# Nanobody substitutions against a phosphopantetheine-binding protein

The target was a phosphopantetheine-binding protein from Xanthomonadaceae.

Target sequence: MSEDIGTIINSFIANYAGVPAESLADPDVRLDSLNIDSLGVVELLFDIEEKYAVHIDDPLQLKDLTLQELHAMVAELIERKAAEIPPAETIASAVSAGTAPAQV

Starting nanobody, numbered sequentially along the chain: QVKLEESGGGLVQAGGSLRLSCAASGRTFSISLMGWFRQTPGKERELVAAIKISTGNTHYADSVKGRFTISRDNAKSTVYLQMNSLKPEDTAVYYCAALDRETYEKYWGPGTQVTVSS

Structure prediction before any mutation:
Amino acid sequence: MSEDIGTIINSFIANYAGVPAESLADPDVRLDSLNIDSLGVVELLFDIEEKYAVHIDDPLQLKDLTLQELHAMVAELIERKAAEIPPAETIASAVSAGTAPAQV
Amino acid sequence: QVKLEESGGGLVQAGGSLRLSCAASGRTFSISLMGWFRQTPGKERELVAAIKISTGNTHYADSVKGRFTISRDNAKSTVYLQMNSLKPEDTAVYYCAALDRETYEKYWGPGTQVTVSS
């Protein structure tokens, strides 16, 4: 992640709620206090899923969250996804580390 | 402009099936999302299922997971909701919805009644 997850998610929210990003600076703001309807919440969910390759089970639960809670949930989903996939690089590193030293 | 038209609603016995269709017409090339919402009297409109047009990725409300399937036509102008194992609690007006990714305009169909008798 080269850019702050919260900044990226807030840019999506600003677009769908029709508000300036500055109004989203308070992490305790709730999504249900913004002018974003249920269709906008679903699109927000899809944008997050596409950006981070994660899955969110219930789009309507997003409306009950504060901005900080939403950012934390997405960060956790990203971490959990990374832990679920053994990377080929990890397997290749383990193989390289377990290879007997080249003794001729 | 985009016009949405639902069809396939009606009366069905509990345990039965219905297939809803939503045909989109007009300027549809920038529609990024289509979905189904439902509303019962005295309650807020709730998400049932949605599909991202570009990817085919789907979402479902917990109350319909495993029973309902959203899908789209290869032409991308029509979405379907296959509703299986219907319950009286599924009785509602079902609305098709679409979102334009360029304008952020939201479109709603007029709704179709689904009634599930016990």

Every structure and binding effect described here was computed, not measured.

## 1. L33I/N57P

We began with L33I/N57P. The binder's L33, in CDR1, lay against target L39, V42, E43 and F46, while N57, in CDR2, only grazed F46.

In silico, the pair left affinity about the same, so the starting design remained our baseline. P57 settled against F46, but I33 lost L39, and binder K52 lost its salt bridge to target E43. Gains and losses may have cancelled.

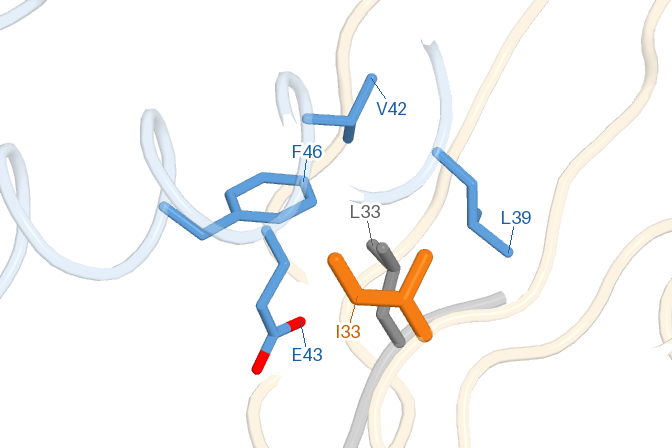
L33I beside target L39, V42, E43 and F46, with the old side chain gray, the new one orange and target residues blue. Each close-up shows one of several predicted models, with close polar atoms joined by dashes; a bond that most other predictions lack is treated as absent in the text.

## 2. I51R

The next candidate carried I51R, at a CDR2 position that hardly reached target F46.

The binder was predicted to bind much as before, and the baseline stood. R51 was just as remote, so its charge probably had no partner to exploit.

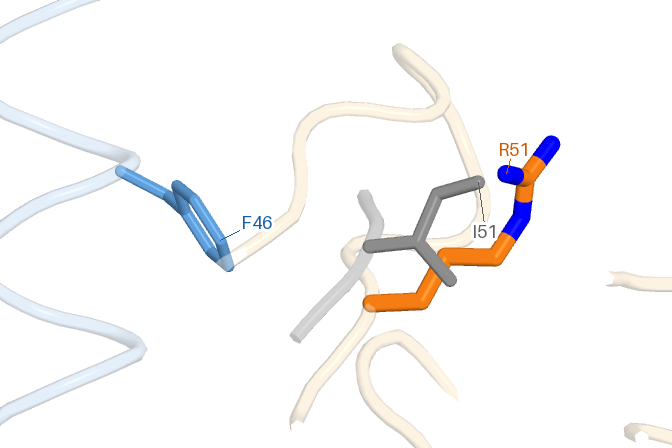
I51R near target F46.

## 3. I51E/N57Y/L99D/Y104A

This candidate combined I51E/N57Y/L99D/Y104A. Binder I51 and N57 skimmed target F46. In CDR3, L99 rested on target L39 and E43, and Y104 on N15 and Y16.

Introducing the set kept predicted affinity roughly level, and it was not retained. Y57 lay against target F46, E49 and E50 and hydrogen-bonded to E49. However, A104 lost contact, D99 put a negative charge near target E43, and binder K52 and K106 each lost a salt bridge. Those costs plausibly offset the tyrosine's contribution.

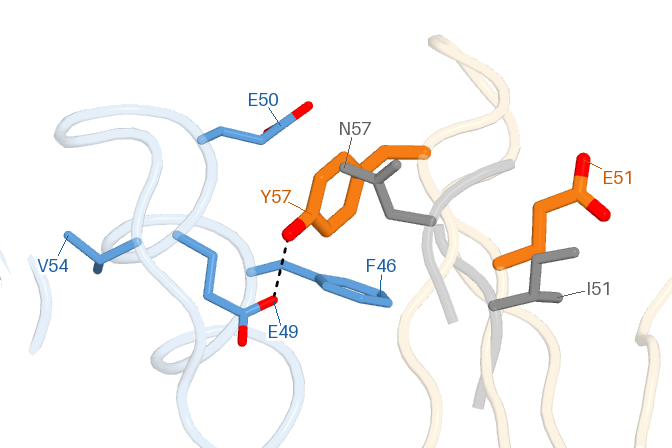
N57Y and I51E with target F46, E49, E50 and V54.

## 4. T55Y/H59L/A98V/K106R

Next came T55Y/H59L/A98V/K106R. Binder H59, in CDR2, touched target L45 and F46 and hydrogen-bonded to E49. K106, in CDR3, touched L39 and formed a salt bridge with D37. T55 and A98 only brushed target E50 and L39, respectively.

Computed affinity hardly moved, so we kept the baseline. L59 met target V42, F46 and P59 but gave up the hydrogen bond. Y55 reached E50, and R106 added a hydrogen bond to the Y16 backbone. The contacts did not explain why these additions brought no gain.

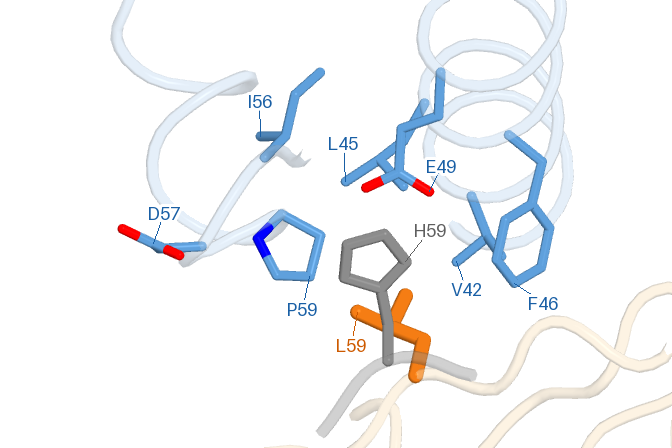
H59L among target V42, L45, F46, E49 and P59.

## 5. N57R

Then we had N57R alone, replacing the asparagine at the edge of target F46.

This binder was predicted to bind more readily, and it became the baseline. R57 lay against F46, formed a salt bridge with target E49 and hydrogen-bonded to the I56 backbone, while binder L47 and H59 rearranged their contacts. Arginine probably suited the spot because its long stem could cover an aromatic ring while its charged tip reached an acid.

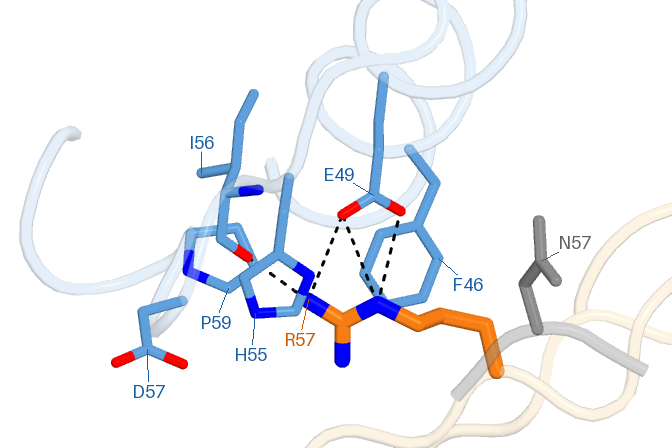
N57R with target F46, E49 and I56.

## 6. S54R/T55H

The substitutions S54R/T55H replaced small CDR2 residues that scarcely reached target E50.

Introducing them lowered predicted affinity, and both were dropped. H55 hydrogen-bonded to E50, but R54 found no stable partner. The binder also shifted, and R57 lost its bond to the target's I56 backbone. That disturbance may have outweighed the new bond, though neither substitution could be blamed alone.

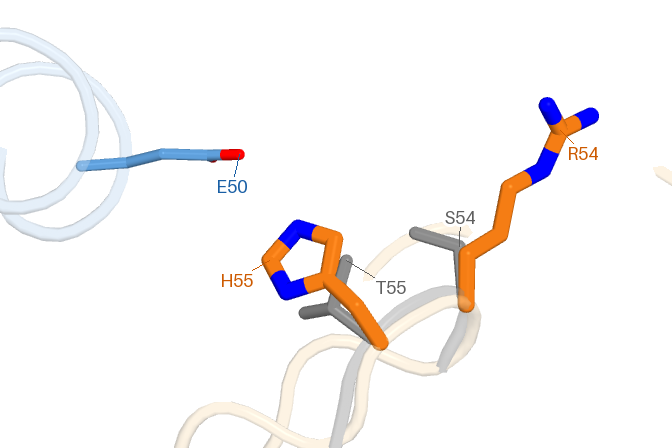
T55H and S54R near target E50, with the old binder laid onto the new pose.

## 7. L33I/K52R

Now consider L33I/K52R. Binder L33 sat on the target's helical patch of L39, V42, E43 and F46. K52, in CDR2, leaned on F46 and formed salt bridges with E43, D47 and E50.

In silico, the pair raised affinity and gave us a new baseline. Both residues kept the same partners, so the contacts alone offered no explanation. Arginine's broad charged group may have spanned the clustered acids better, but isoleucine's share could not be separated.

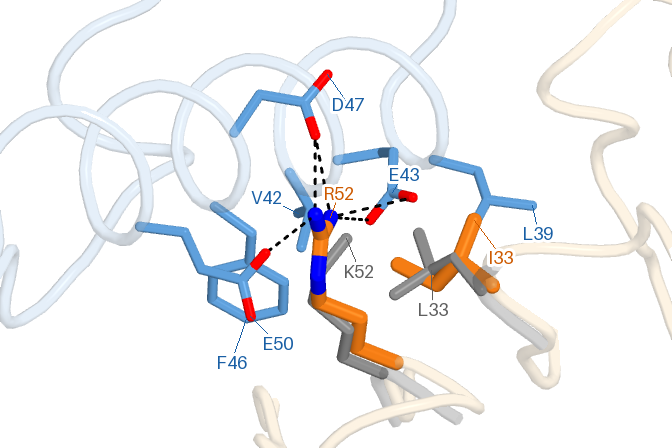
K52R and L33I with target L39, V42, E43, F46, D47 and E50.

## 8. R52K/Y104H

This candidate carried R52K/Y104H. Binder R52 bridged the target's acidic cluster, while Y104 lay against target N15 and Y16 and hydrogen-bonded to N15.

The binder was expected to bind less readily, so the baseline stayed. K52 missed target E50, H104 kept only its packing against N15, and binder L99 lost Y16. Shorter side chains had apparently loosened both regions.

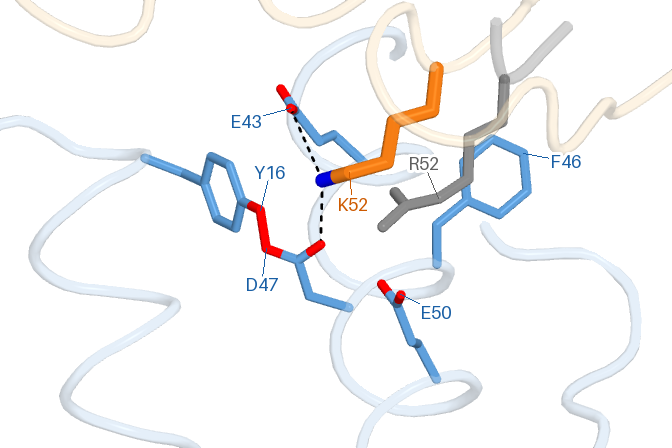
R52K with target Y16, E43, F46, D47 and E50.

## 9. M34L/R52I/L99A/Y104T

We moved to M34L/R52I/L99A/Y104T. Binder M34, in CDR1, grazed target L39, and R52 engaged E43, D47 and E50. L99 touched target Y16 and E43, while Y104 held N15 and Y16.

Introducing these substitutions sharply lowered predicted affinity, and none was kept. I52 retained only F46, L34 and T104 had no stable contact, and A99 traded Y16 for L39. The pose shifted, and binder S32 lost its hydrogen bond to target E43. Losing the salt bridges and the tyrosine together probably removed too much support.

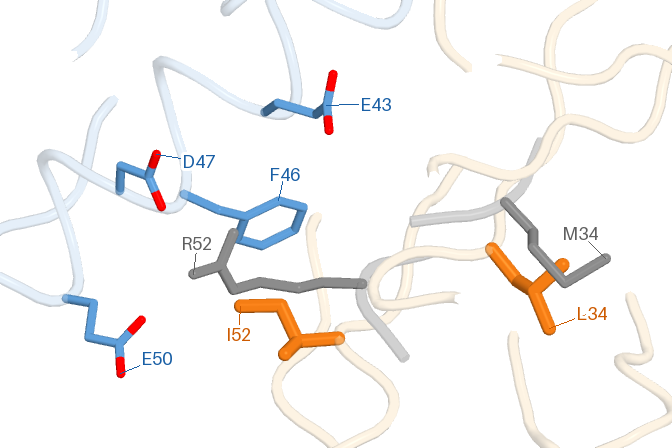
R52I and M34L with target E43, F46, D47 and E50.

## 10. R52S/T58I/A98G/K106T

Next was R52S/T58I/A98G/K106T. Binder R52 paired with the acidic cluster and K106 with target D37. T58 and A98 sat at the margins of target F46 and L39.

Modelled affinity fell, leaving the baseline in place. S52 touched only F46, T106 replaced a salt bridge with a hydrogen bond, and I58 and G98 remained peripheral. Binder R101 picked up target E43 and Y16, perhaps partly compensating for the missing charges.

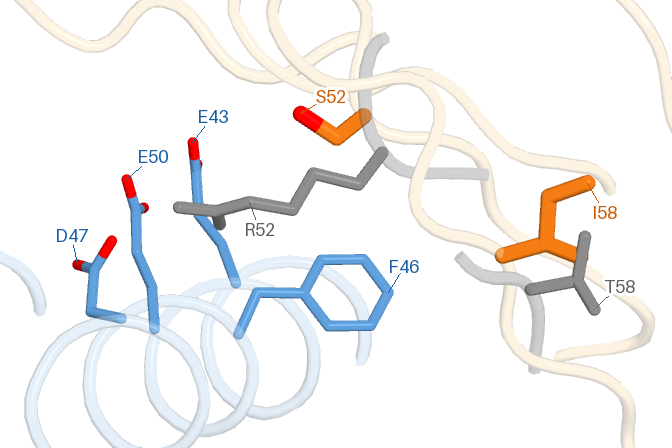
R52S and T58I with target E43, F46, D47 and E50.

## 11. R52N

Here R52N stood alone, replacing the binder arginine that contacted target E43, F46, D47 and E50.

The binder was predicted to bind far less readily, and the substitution was discarded. N52 still touched F46, but the salt bridges vanished and the pose moved. This isolated the position: a short, neutral side chain apparently could not substitute for a long, positive one.

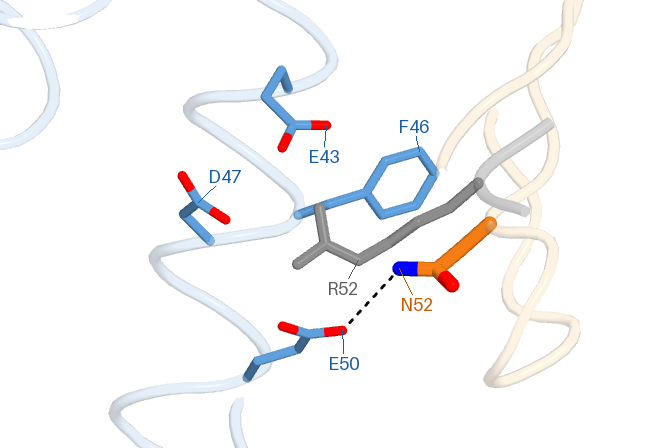
R52N facing target E43, F46, D47 and E50.

## 12. S32V/R52Y/T58F/L99I

The following candidate was S32V/R52Y/T58F/L99I. Binder S32, in CDR1, hydrogen-bonded to target E43, and R52 bridged the acids. T58 skimmed target F46, and L99 touched Y16 and E43.

Introducing the set greatly reduced predicted affinity, so the baseline held. V32 lost contact, Y52 kept only F46, F58 stayed marginal, and I99 exchanged Y16 for L39. The binder shifted, breaking the salt bridge from R57 to target E49. Aromatic bulk seemed a poor replacement for charge, although the other substitutions may have contributed.

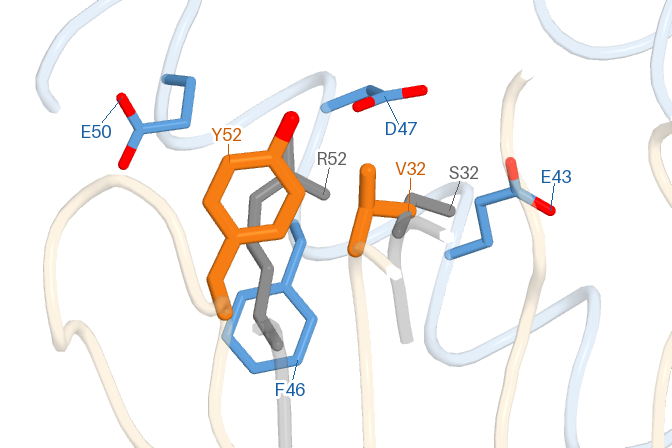
R52Y and S32V with target E43, F46, D47 and E50.

## 13. S54R/H59V

Then came S54R/H59V, both in CDR2. In this baseline, binder S54 had no stable target contact, and H59 rested on target V42, P59 and L60.

In silico, affinity rose, and this candidate became the baseline. R54 formed a salt bridge with target E50, while V59 kept histidine's partners and added F46. A compact hydrophobic residue plausibly suited that nonpolar surface, though either substitution could have driven the gain. Recall that R54 had found no partner alongside H55, so its contribution seemed to depend on context.

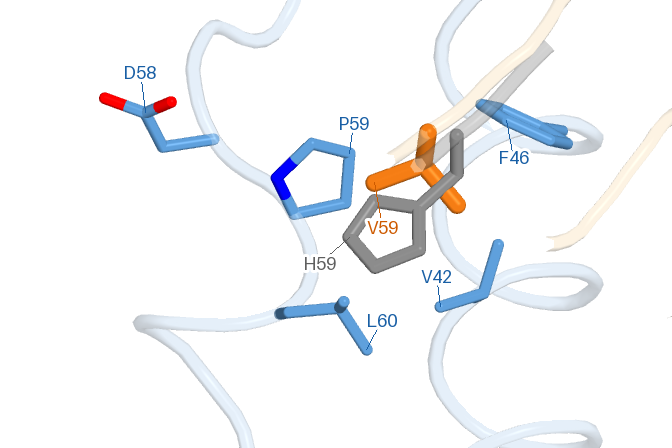
H59V with target V42, F46, P59 and L60.

## 14. A50L

The substitution A50L enlarged a CDR2 residue that only just reached target L39.

The binder was predicted to bind less readily, and we kept alanine. L50 did meet target L39 and V42, but binder framework residue L47 lost S38 and L39, and K65 lost its salt bridge to target D58. The added bulk probably displaced useful neighboring contacts.

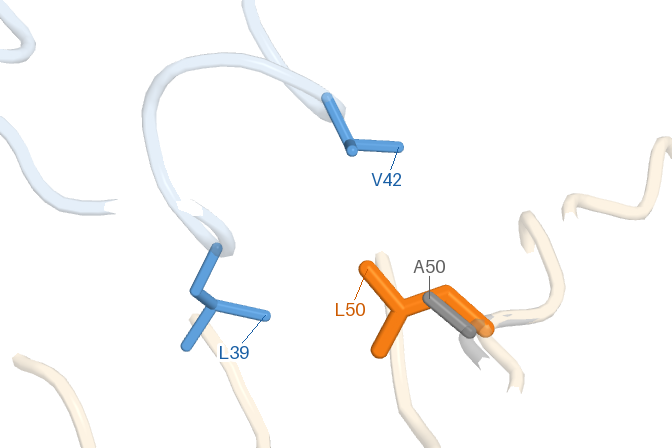
A50L beside target L39 and V42.

## 15. M34E

Next, M34E put an acid at a binder position that merely brushed target L39.

Introducing it left predicted affinity about unchanged, and the baseline stood. E34 remained peripheral, presumably too far from the target's acids for repulsion to matter.

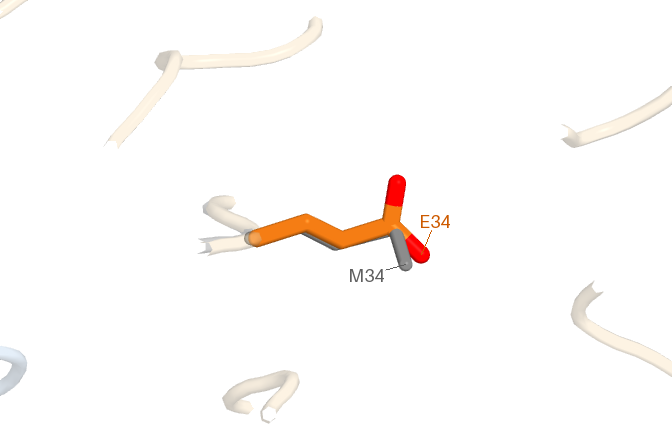
M34E, with no target residue close enough to be drawn.

## 16. I33H

With I33H, we returned to the binder residue seated on target L39, V42, E43 and F46.

Computed affinity dropped, so isoleucine stayed. H33 kept those partners and added hydrogen bonds to E43 and the L39 backbone, but binder L47 moved from target S38, L39 and L60 to V42 and P59. Burying a polar ring and disturbing that packing may have cost more than the bonds returned.

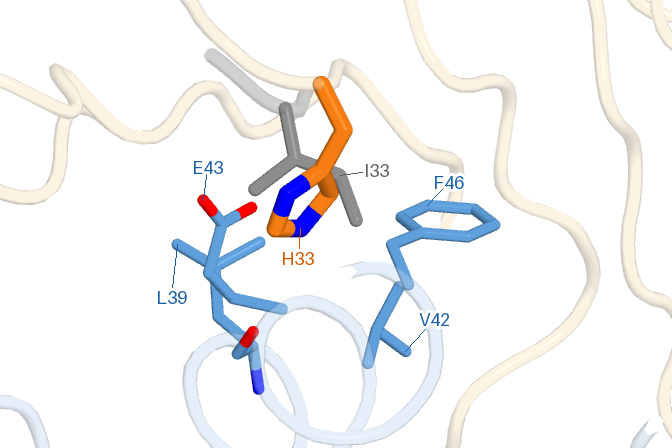
I33H against target L39, V42, E43 and F46.

## 17. F29D/M34E/T58I/K106Y

This candidate combined F29D/M34E/T58I/K106Y. Binder F29, in CDR1, had no stable target contact, M34 and T58 grazed target L39 and F46, and K106 formed a salt bridge with D37.

The binder was predicted to bind more readily, and the whole set was carried forward. Y106 gave up the salt bridge but lay against target D37 and G40, hydrogen-bonding to the G40 backbone. Binder framework residues F37 and W108 also gained contact with D37. Since D29, E34 and I58 made no new contacts, tyrosine was the likeliest contributor, but it was never tested alone.

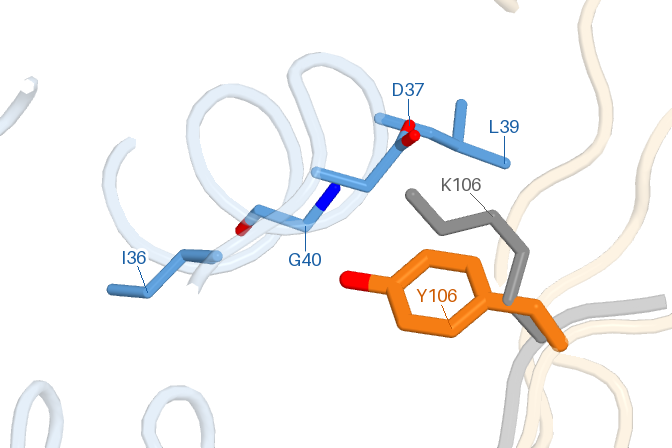
K106Y with target I36, D37, L39 and G40.

## What the predictions favored

That candidate was the best overall, with a confidently modelled interface and far better predicted binding than the start. It carried F29D/L33I/M34E/K52R/S54R/N57R/T58I/H59V/K106Y.

Final nanobody: QVKLEESGGGLVQAGGSLRLSCAASGRTDSISIEGWFRQTPGKERELVAAIRIRTGRIVYADSVKGRFTISRDNAKSTVYLQMNSLKPEDTAVYYCAALDRETYEYYWGPGTQVTVSS

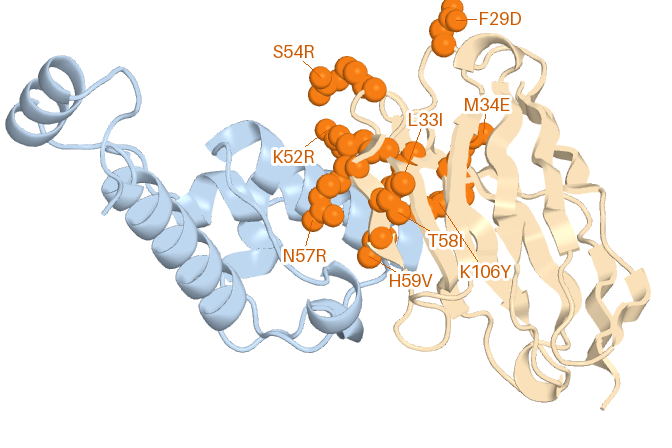
The final complex, with the target pale blue, the binder pale orange and side chains that differ from the start as orange spheres.

Above all, the predictions favored long, positive CDR2 side chains facing the target's acidic helix. Binder R52 engaged E43, D47 and E50, R57 engaged E49, and R54 added to the hold on E50. The evidence was firmest at 52 and 57, where single substitutions isolated the effect.

Beside those charges, the models favored compact hydrophobic residues at binder 33 and 59, with framework F37 and L47, covering target L39, V42, F46, P59 and L60. Binder S32 supplied a hydrogen bond to target E43, L99 and Y104 covered Y16, and Y106 fitted against D37 and G40.

The predictions argued against a neutral residue at binder 52, histidine at 33 and leucine's bulk at 50, while peripheral positions 34 and 51 tolerated charge. New contacts tended to pay off when the surrounding packing and salt bridges were largely preserved.